# Mutating an antibody Fv against a Caulobacter DUF736 domain-containing protein

Target, a DUF736 domain-containing protein from Caulobacter: MTTIGAFTQDGEAYVGQLSTLSQEASLRLVPAQKSGERQPDYRLLKMLGEGAGYLDCGAGWKVDDDSSGALVNVKIDDPAWAAPIHARLMRGEDHVLPLVWIRRADPPASPPTSG

Starting Fv, with heavy chain (HC) and light chain (LC) each numbered sequentially: VH: EVQLQQSGAELVKPGASVKLSCTASGFIFKIYLMHWVKQRPEQGLEWIGRILAFNNDIKYDPKFQGKATITADTSSNTAYLQLSSLTSEDTAVYYCARDITSGYWGQGTTLTVSS VL: DIVLTQSQKFMSTSVGDRVSVTCKASQNVGSRLAWYQQKPGQSPKALIYSASNRHSGVPDRFTGSGSGTDFTLTISNVQSEDLAEYFCQQYSSTPYTFGGGTKLEIK

Computed backbone of the complex, before any changes:
């Protein structure tokens, strides 16, 4: 598991940065109006700088299990990517909440086929 | 620069309604939580509620349900606090703030409810 | 509602002294506690967020500490311009609530 960002809590919102080898982004995780049990609790917004606005780039789901140390399951996506990034916003001992990347397990192998 | 400019002082009679405004500049208004806080000298500071204009997500302290109505207009970057059925208990200074912990507060609006 | 108690309503000190303002929460708020300064006739000014993190432009003589239920704002080397009322505020759960305030007088 790899830390790919850092956030602070501001009331119901979280404010932070995504930082990977290829990506830098200023992010806000803001409340969403949940219309169903599986709907997200948050929208993830990328701030584009002065005058450029924002992008809606993902979603978050609250984690209610205190034993896991996780606060929010986060999905980040870009049309240029082959797959979305899945991460967890984790509790910290200080004002910094790490965003931790979760590598998905590979699907079960299919029988080989001759190409 | 970030600024929150609140409407001017109001002197109103009991039983009336009033609508206070908070106009924002220097940031992307609709993606920040905008808060309203009431201050009376002997009762201190009371959080009334907040709005996220992005999705019209509004939350109130239950004590202010039915008293306060929070709205926003993204075309004018303005948050509103409407107070109904005014009594002497509504005499206070009312503040707006961007994100509860970000440190950006309006200058306050004094409301006086008097016969 | 989470009740925040500032047990000292009024404190008096001298320039150069060190003073501590306390805040006790009725239940665990983690580190989700802020401190504000309010001078007479002004709106509140944010000093500290996340219990211990100073806002930009706040002098380093202001220090926040604590977690859970017990919190302290310490002002070292008190200056005459520190004459103000100080409030704690929790943002762990709605409704957000404020302490009753501590008025600091400088002799």

All structures here are generated by a model, and the effects on binding are predicted from those interfaces rather than measured.

## HC L33Q, K59H, I100R and LC S31N

This variant is far less likely to bind than the starting Fv, by the model. In the parent, HC Leu33 rests against target Pro31 and HC Lys59 forms a salt bridge with target Glu12. HC Ile100 only grazes target Asp10, and LC Ser31 has no consistent partner.

The variant cannot be placed reliably, so its contacts are unknown. Glutamine makes a nonpolar contact polar, and a shorter, mostly neutral histidine is a poor substitute in a salt bridge. Either could contribute, and the parent stays.

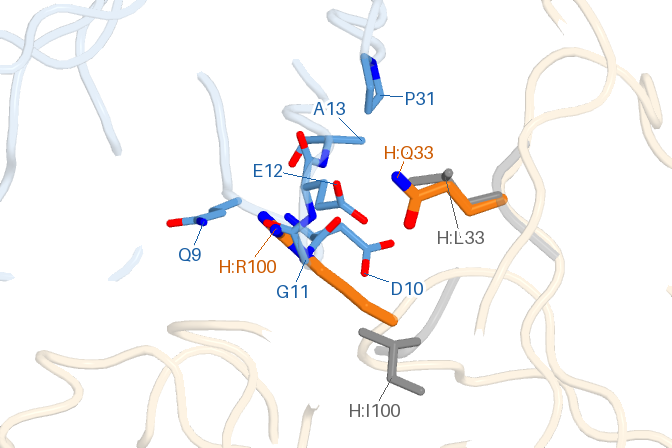
HC L33Q and I100R, overlaid on the parent's pose near target Asp10, Glu12 and Pro31, with old side chains gray, new ones orange and target residues blue. Only one of the repeated predictions is pictured each time, with dashes for its possible hydrogen bonds; some don't hold up in repeat predictions, and the text doesn't count them.

## HC F54L, N56G and D57N

The predicted effect of these three CDR-H2 mutations is positive. HC Leu54 keeps the phenylalanine's contacts with target Arg43 and Tyr54 but no longer reaches Leu45. HC Asn57 hydrogen-bonds to the backbone of target Ala32, where the aspartate only lay against Gln33. HC Gly56 gives up a backbone hydrogen bond to target Gln33, but neighbouring HC Asn55 gains one and packs there too.

Glycine's flexibility may help the loop settle, and asparagine adds a side-chain donor that aspartate lacks. The gain belongs to the set, which becomes the new parent.

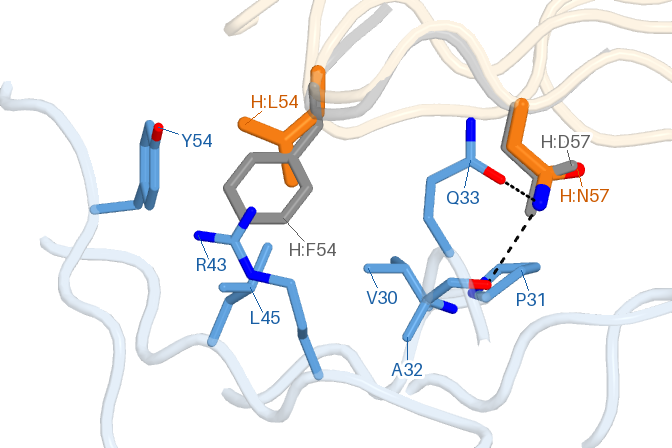
HC F54L and D57N with target Ala32, Gln33, Arg43, Leu45 and Tyr54.

## HC I31F and LC Y91D

The pair is expected to give a much weaker binder. In the parent, HC Ile31 of CDR-H1 sits against target Arg28, Leu45, Met47 and Tyr54, and its backbone hydrogen-bonds to Arg28. LC Tyr91 of CDR-L3 covers target Gly11.

No dependable pose emerges. Phenylalanine may be too large for this well-surrounded position, while aspartate replaces a broad ring with a charge near the target's acidic Asp10 and Glu12. Both mutations are dropped.

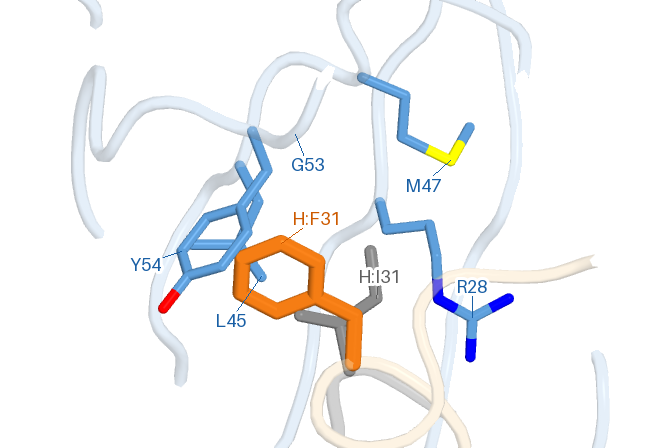
HC I31F, overlaid on the parent's pose among target Arg28, Leu45, Met47 and Tyr54.

## HC K30D, L54F and LC N53Q, Y96G

By the model, this combination is less likely to bind. HC Asp30 still touches target Tyr54, LC Gln53 keeps the hydrogen bond to target His95, and the restored HC Phe54 regains target Leu45. HC Gly56 also picks up a backbone bond to target Gln33.

The losses cluster on one target loop. LC Gly96 has no ring to lay against Gly11, and HC Ile100 loses its backbone hydrogen bond to Asp10. A looser hold there plausibly outweighs the gains, and the parent is kept.

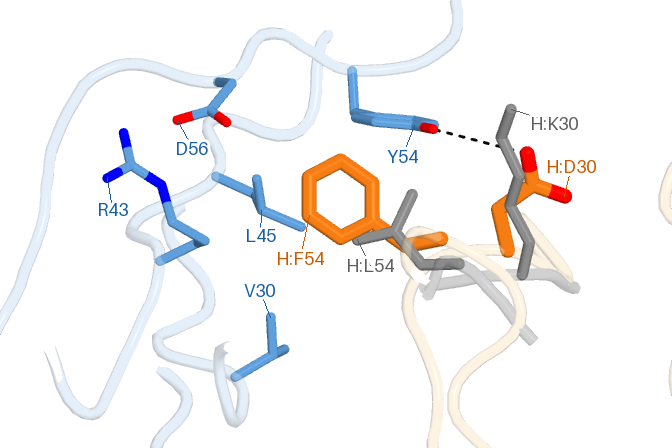
HC L54F and K30D with target Arg43, Leu45 and Tyr54.

## HC I28L, N57G and T101D

Here the predicted effect is strongly negative, and the model finds no convincing placement. The parent's HC Ile28 packs against target Gly53, HC Asn57 bonds to the target Ala32 backbone, and HC Thr101 of CDR-H3 hydrogen-bonds to target Asp10 through both backbone and side chain.

Glycine removes the asparagine's amide, and aspartate swaps the threonine's hydroxyl for a negative charge beside another. Repulsion is a reasonable but unisolated explanation. Nothing carries forward.

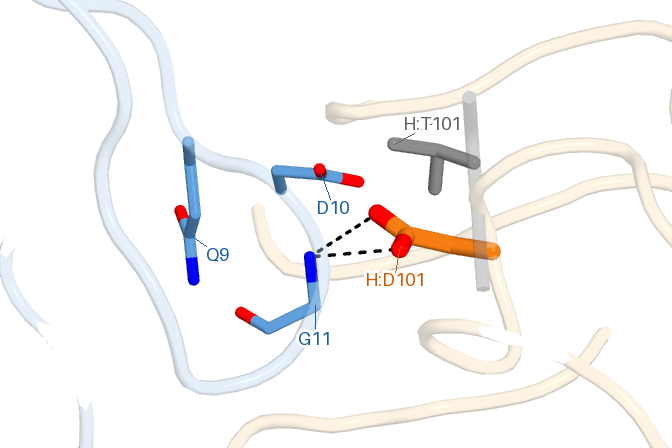
HC T101D beside target Gln9, Asp10 and Gly11.

## HC L54G, N55Y and LC R32K

A far weaker binder is expected from this variant, which has no reliable pose. Glycine removes the side chain that HC Leu54 sets against target Arg43 and Tyr54. Tyrosine replaces HC Asn55, whose small amide bonds to the target Pro31 backbone while the residue also engages Gln33.

The mutation of LC Arg32, which lies against target Gln9, is more conservative. Disruption of CDR-H2 therefore seems the likelier cause, and the parent remains.

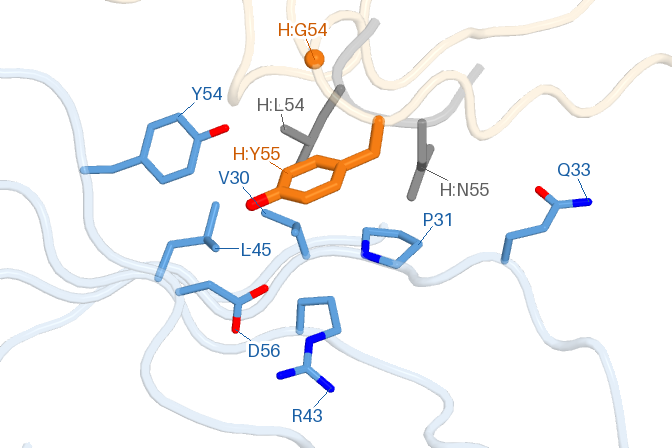
HC N55Y and L54G near target Pro31, Gln33, Arg43 and Tyr54.

## HC I31V, R50Q, L52P and S102E

These four mutations make binding much less likely, by the model. In the parent, HC Arg50 forms a salt bridge with target Glu12, HC Leu52 covers target Val30 and Pro31, and HC Ser102 lies at the edge of target Asp10.

With no trustworthy pose, only chemistry offers clues. Glutamine cancels the salt bridge, proline could distort CDR-H2, and glutamate brings acid toward acid. Valine merely trims one carbon from HC Ile31. The whole set is discarded.

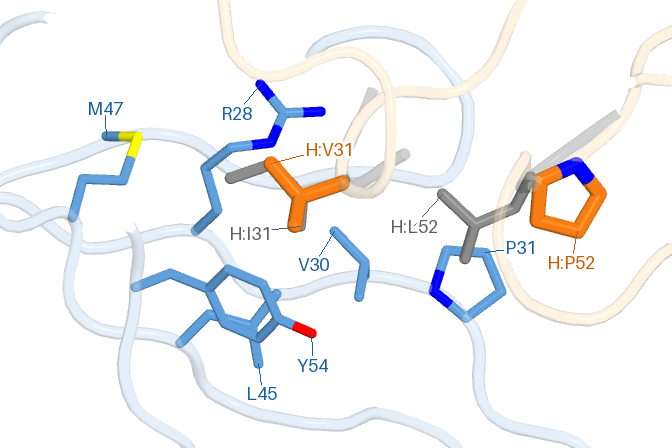
HC I31V and L52P, overlaid on the parent's pose near target Arg28, Val30, Pro31 and Leu45.

## HC I28W, I31L and N57K

The predicted effect is large and negative, with the Fv's position left uncertain. Tryptophan adds considerable bulk where HC Ile28 meets target Gly53. Leucine moves the branch point of HC Ile31, which may spoil its fit against target Leu45, Met47 and Tyr54. Lysine replaces the short amide that links HC Asn57 to the target Ala32 backbone. Their shares cannot be separated, and none is kept.

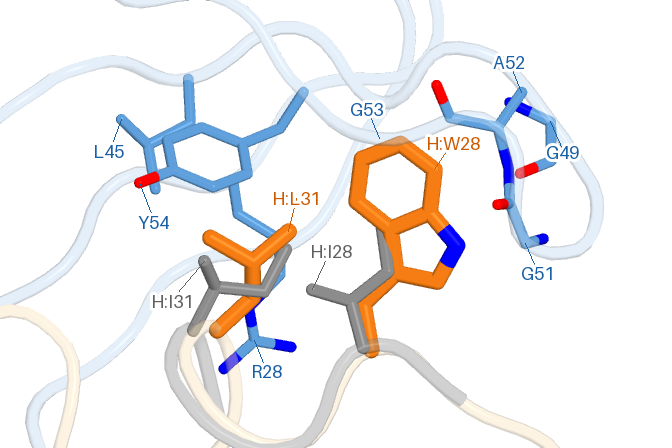
HC I31L and I28W, overlaid on the parent's pose near target Arg28, Leu45, Gly53 and Tyr54.

## HC N55I and LC S92K

This variant is expected to be a much weaker binder, and its pose is unresolved. LC Ser92 has no regular target contact in the parent, whereas HC Asn55 engages both target Pro31 and Gln33. An isoleucine side chain cannot hydrogen-bond to the Pro31 backbone.

Both variants that replace HC Asn55 fare badly, suggesting that the amide matters, although each has other mutations. The parent is unchanged.

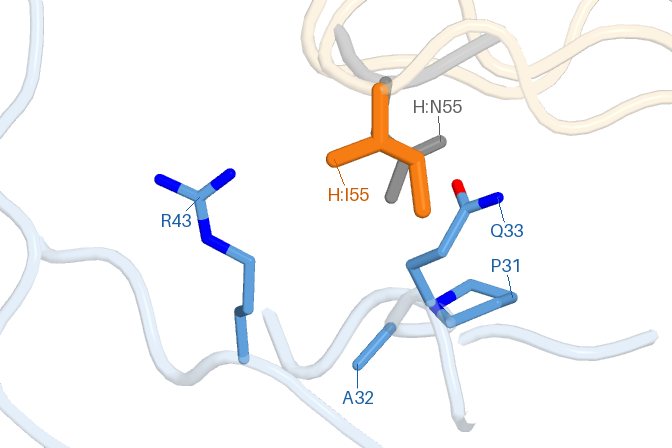
HC N55I beside target Pro31, Ala32 and Gln33.

## HC I28T, D99N and I100G

Binding becomes less likely with these mutations, by the model. HC Asp99 sits close to the like charge of target Asp10 but forms a salt bridge with target Arg28. Asparagine turns the repulsion into a hydrogen bond and sacrifices the bridge. HC Gly100 loses its backbone bond to Asp10, and HC Thr101 loses its side-chain bond to the same residue.

HC Thr28 only brushes target residues 51–54. At target Glu12, LC Tyr96 gains contacts while HC Lys59 loses packing. The weakened CDR-H3 network probably dominates, and the parent stays.

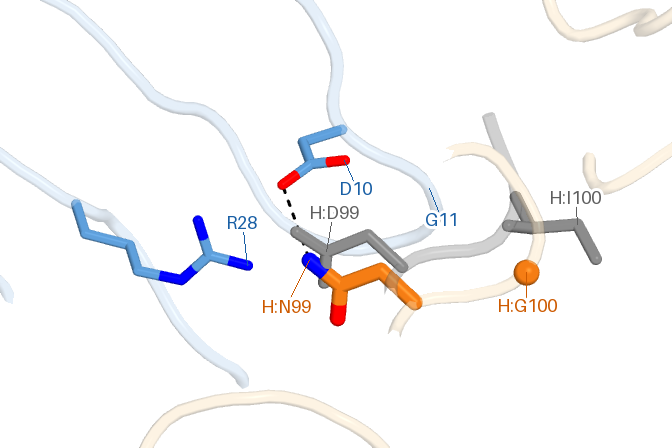
HC D99N and I100G with target Asp10, Gly11 and Arg28.

## HC K30P and LC R32L

With this pair, the Fv is expected to be a stronger binder. HC Pro30 gives up the lysine's contact with target Tyr54, and LC Leu32 of CDR-L1 packs against target Gln9 much as arginine does.

The contacts do not explain the gain. Proline may stiffen CDR-H1, or shedding two positive charges may help, but both ideas are conjecture. The two mutations enter the parent.

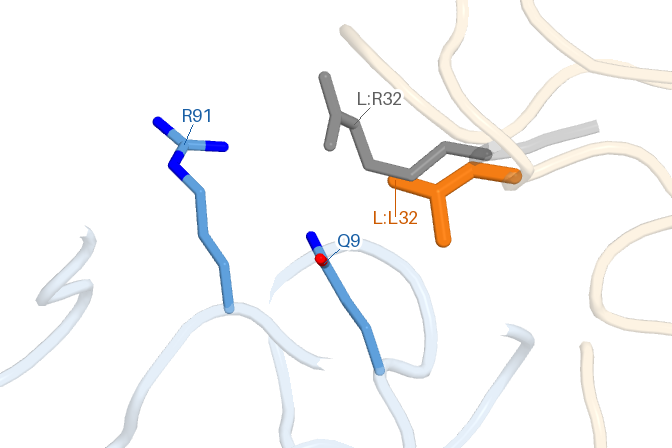
LC R32L with target Gln9 and Arg91.

## HC L33F, L52M, D99Y and T101H

The predicted effect is sharply negative, and no credible complex results. In the parent, HC Leu33 and Leu52 both meet target Pro31, and the replacements change the shape of that nonpolar contact. In CDR-H3, tyrosine cannot reproduce the salt bridge from HC Asp99 to target Arg28, and histidine puts a ring where compact HC Thr101 bonds to target Asp10. Crowding and lost polar contacts may both contribute, so the parent stands.

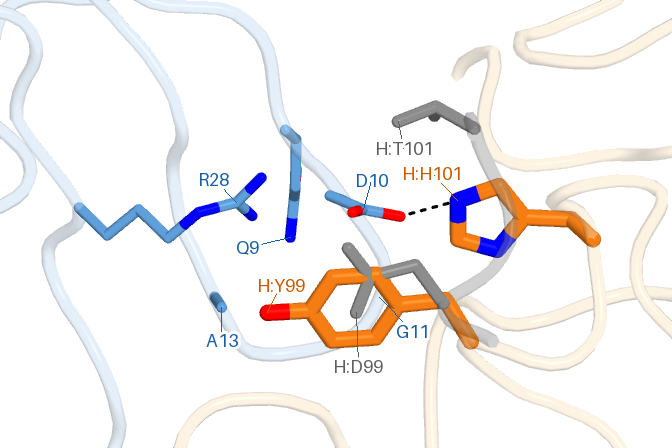
HC D99Y and T101H near target Asp10, Gly11 and Arg28.

## HC I28T, I31V, L54M and LC N53T

This variant is more likely to bind, by the model. HC Val31 keeps the backbone bond to target Arg28 and the contacts with Leu45, Met47 and Tyr54, though it stops packing on Arg28. Flexible HC Met54 holds target Arg43 and trades Tyr54 for Leu45. HC Thr28 retains target Gly53 but not Tyr54, and LC Thr53 keeps the hydrogen bond to target His95 with less packing.

The improvement may reflect better fit, since the contacts are no more extensive. It also suggests that HC I28T and I31V are not the main problem in their earlier combinations. All four mutations carry forward.

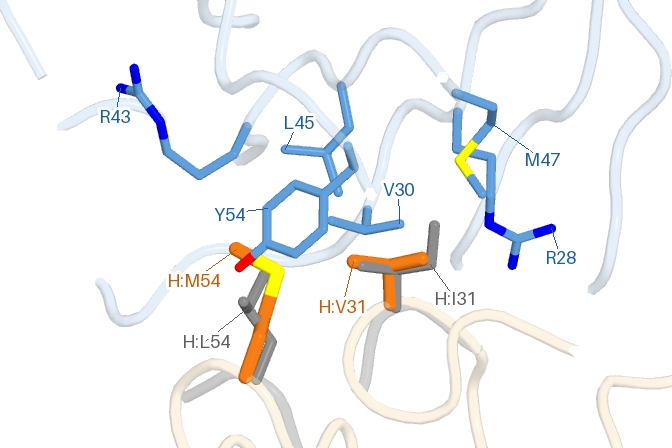
HC I31V and L54M with target Arg28, Arg43, Leu45, Met47 and Tyr54.

## HC L52I and LC S50N, S52D, Y91F

A weaker binder is expected from this set. The light chain actually gains contacts: LC Asn50 and Asp52 of CDR-L2 each hydrogen-bond to target His95, and LC Phe91 touches target Asp10 as well as Gly11. HC Ile52, however, keeps target Pro31 and loses Val30.

That nonpolar contact may be worth more than the new bonds, which must compete with water. The cause is not isolated, and the parent is retained.

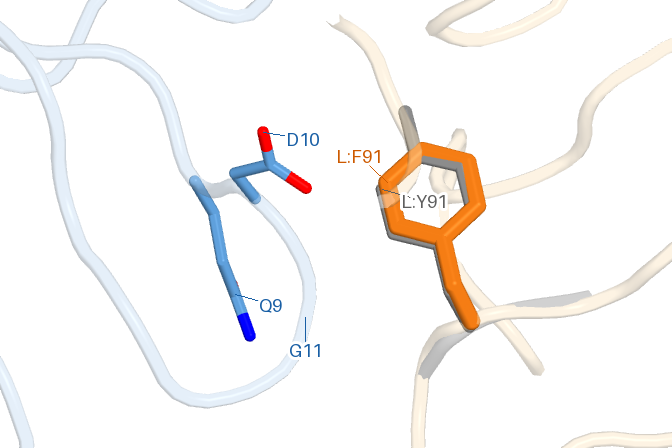
LC Y91F beside target Gln9, Asp10 and Gly11.

## HC T101A and LC L32E

These two mutations have a strongly negative predicted effect. HC Ala101 loses both of the threonine's hydrogen bonds to target Asp10 and is left hardly touching it. LC Glu32 keeps its packing on target Gln9 and adds a hydrogen bond, but brings a negative charge toward an acidic loop.

Losing the grip on Asp10 is the most evident explanation, consistent with the other variants that replace HC Thr101. Neither mutation is adopted.

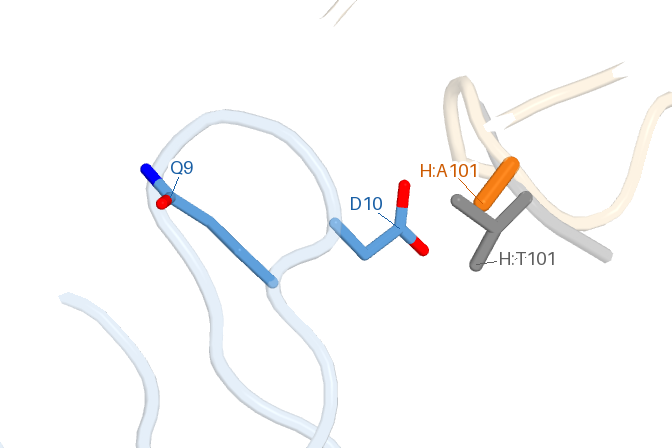
HC T101A with target Gln9 and Asp10.

## HC V31P, Y32H and LC Y91V

By the model, this variant is less likely to bind. HC Pro31 preserves the backbone bond to target Arg28 but loses Leu45. HC His32 gains a hydrogen bond to Arg28 while giving up the tyrosine's contact with target Met47, and LC Val91 scarcely reaches target Gly11.

HC Asp99 and Thr101 also stop packing against target Asp10. New contacts from HC Pro30 to target Tyr54 and from LC Tyr96 to target Glu12 apparently fail to compensate. The parent is kept.

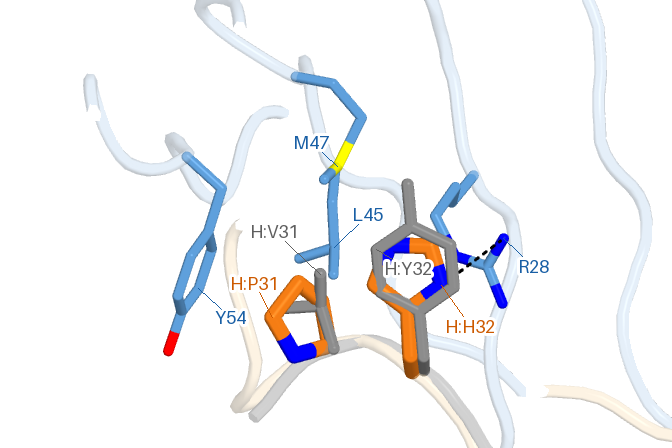
HC V31P and Y32H with target Arg28, Leu45, Met47 and Tyr54.

## The resulting design

The best design carries HC I28T, K30P, I31V, F54M, N56G and D57N with LC R32L and N53T. It is expected to be a much stronger binder than the starting Fv, and its interface is modelled with confidence.

Final sequence: VH: EVQLQQSGAELVKPGASVKLSCTASGFTFPVYLMHWVKQRPEQGLEWIGRILAMNGNIKYDPKFQGKATITADTSSNTAYLQLSSLTSEDTAVYYCARDITSGYWGQGTTLTVSS VL: DIVLTQSQKFMSTSVGDRVSVTCKASQNVGSLLAWYQQKPGQSPKALIYSASTRHSGVPDRFTGSGSGTDFTLTISNVQSEDLAEYFCQQYSSTPYTFGGGTKLEIK

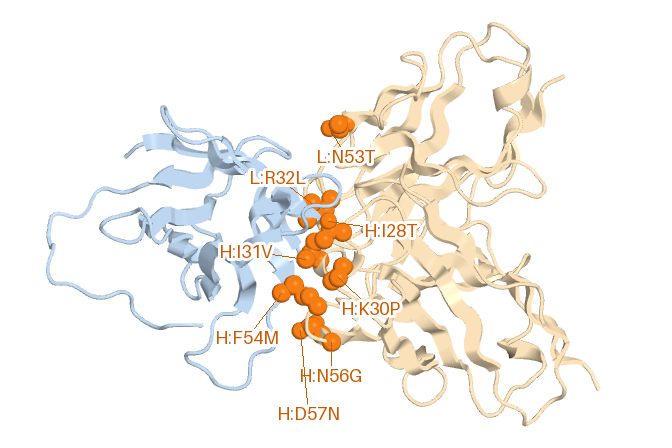
The final complex, with the target pale blue, the Fv pale orange and side chains that differ from the start as orange spheres.

## What this target wants from a binder

Because the mutations come in groups, these preferences are inferences. Around target Asp10, Gly11 and Glu12, the predictions favor a small hydroxyl side chain at HC 101, the backbone bond from HC Ile100, and aromatic rings at LC 91 and 96. HC Arg50 and Lys59 pair with Glu12, while HC Asp99 bridges to target Arg28 despite its acidic neighbour.

On the target's strands, they favor moderate nonpolar side chains: valine at HC 31 and methionine at HC 54 around Leu45, with HC Tyr32 against Arg28 and Met47. Leucines at HC 33 and 52 cover target Pro31, the latter also reaching Val30. Asparagines at HC 55 and 57 suit the backbone of target residues 31–33. At the edges, LC Leu32 meets target Gln9 and LC Thr53 bonds to target His95.

The predictions disfavor combinations that add acids near target Asp10, break the salt bridges, put large rings at HC 31, 55 or 101, or trade nonpolar packing for extra hydrogen bonds.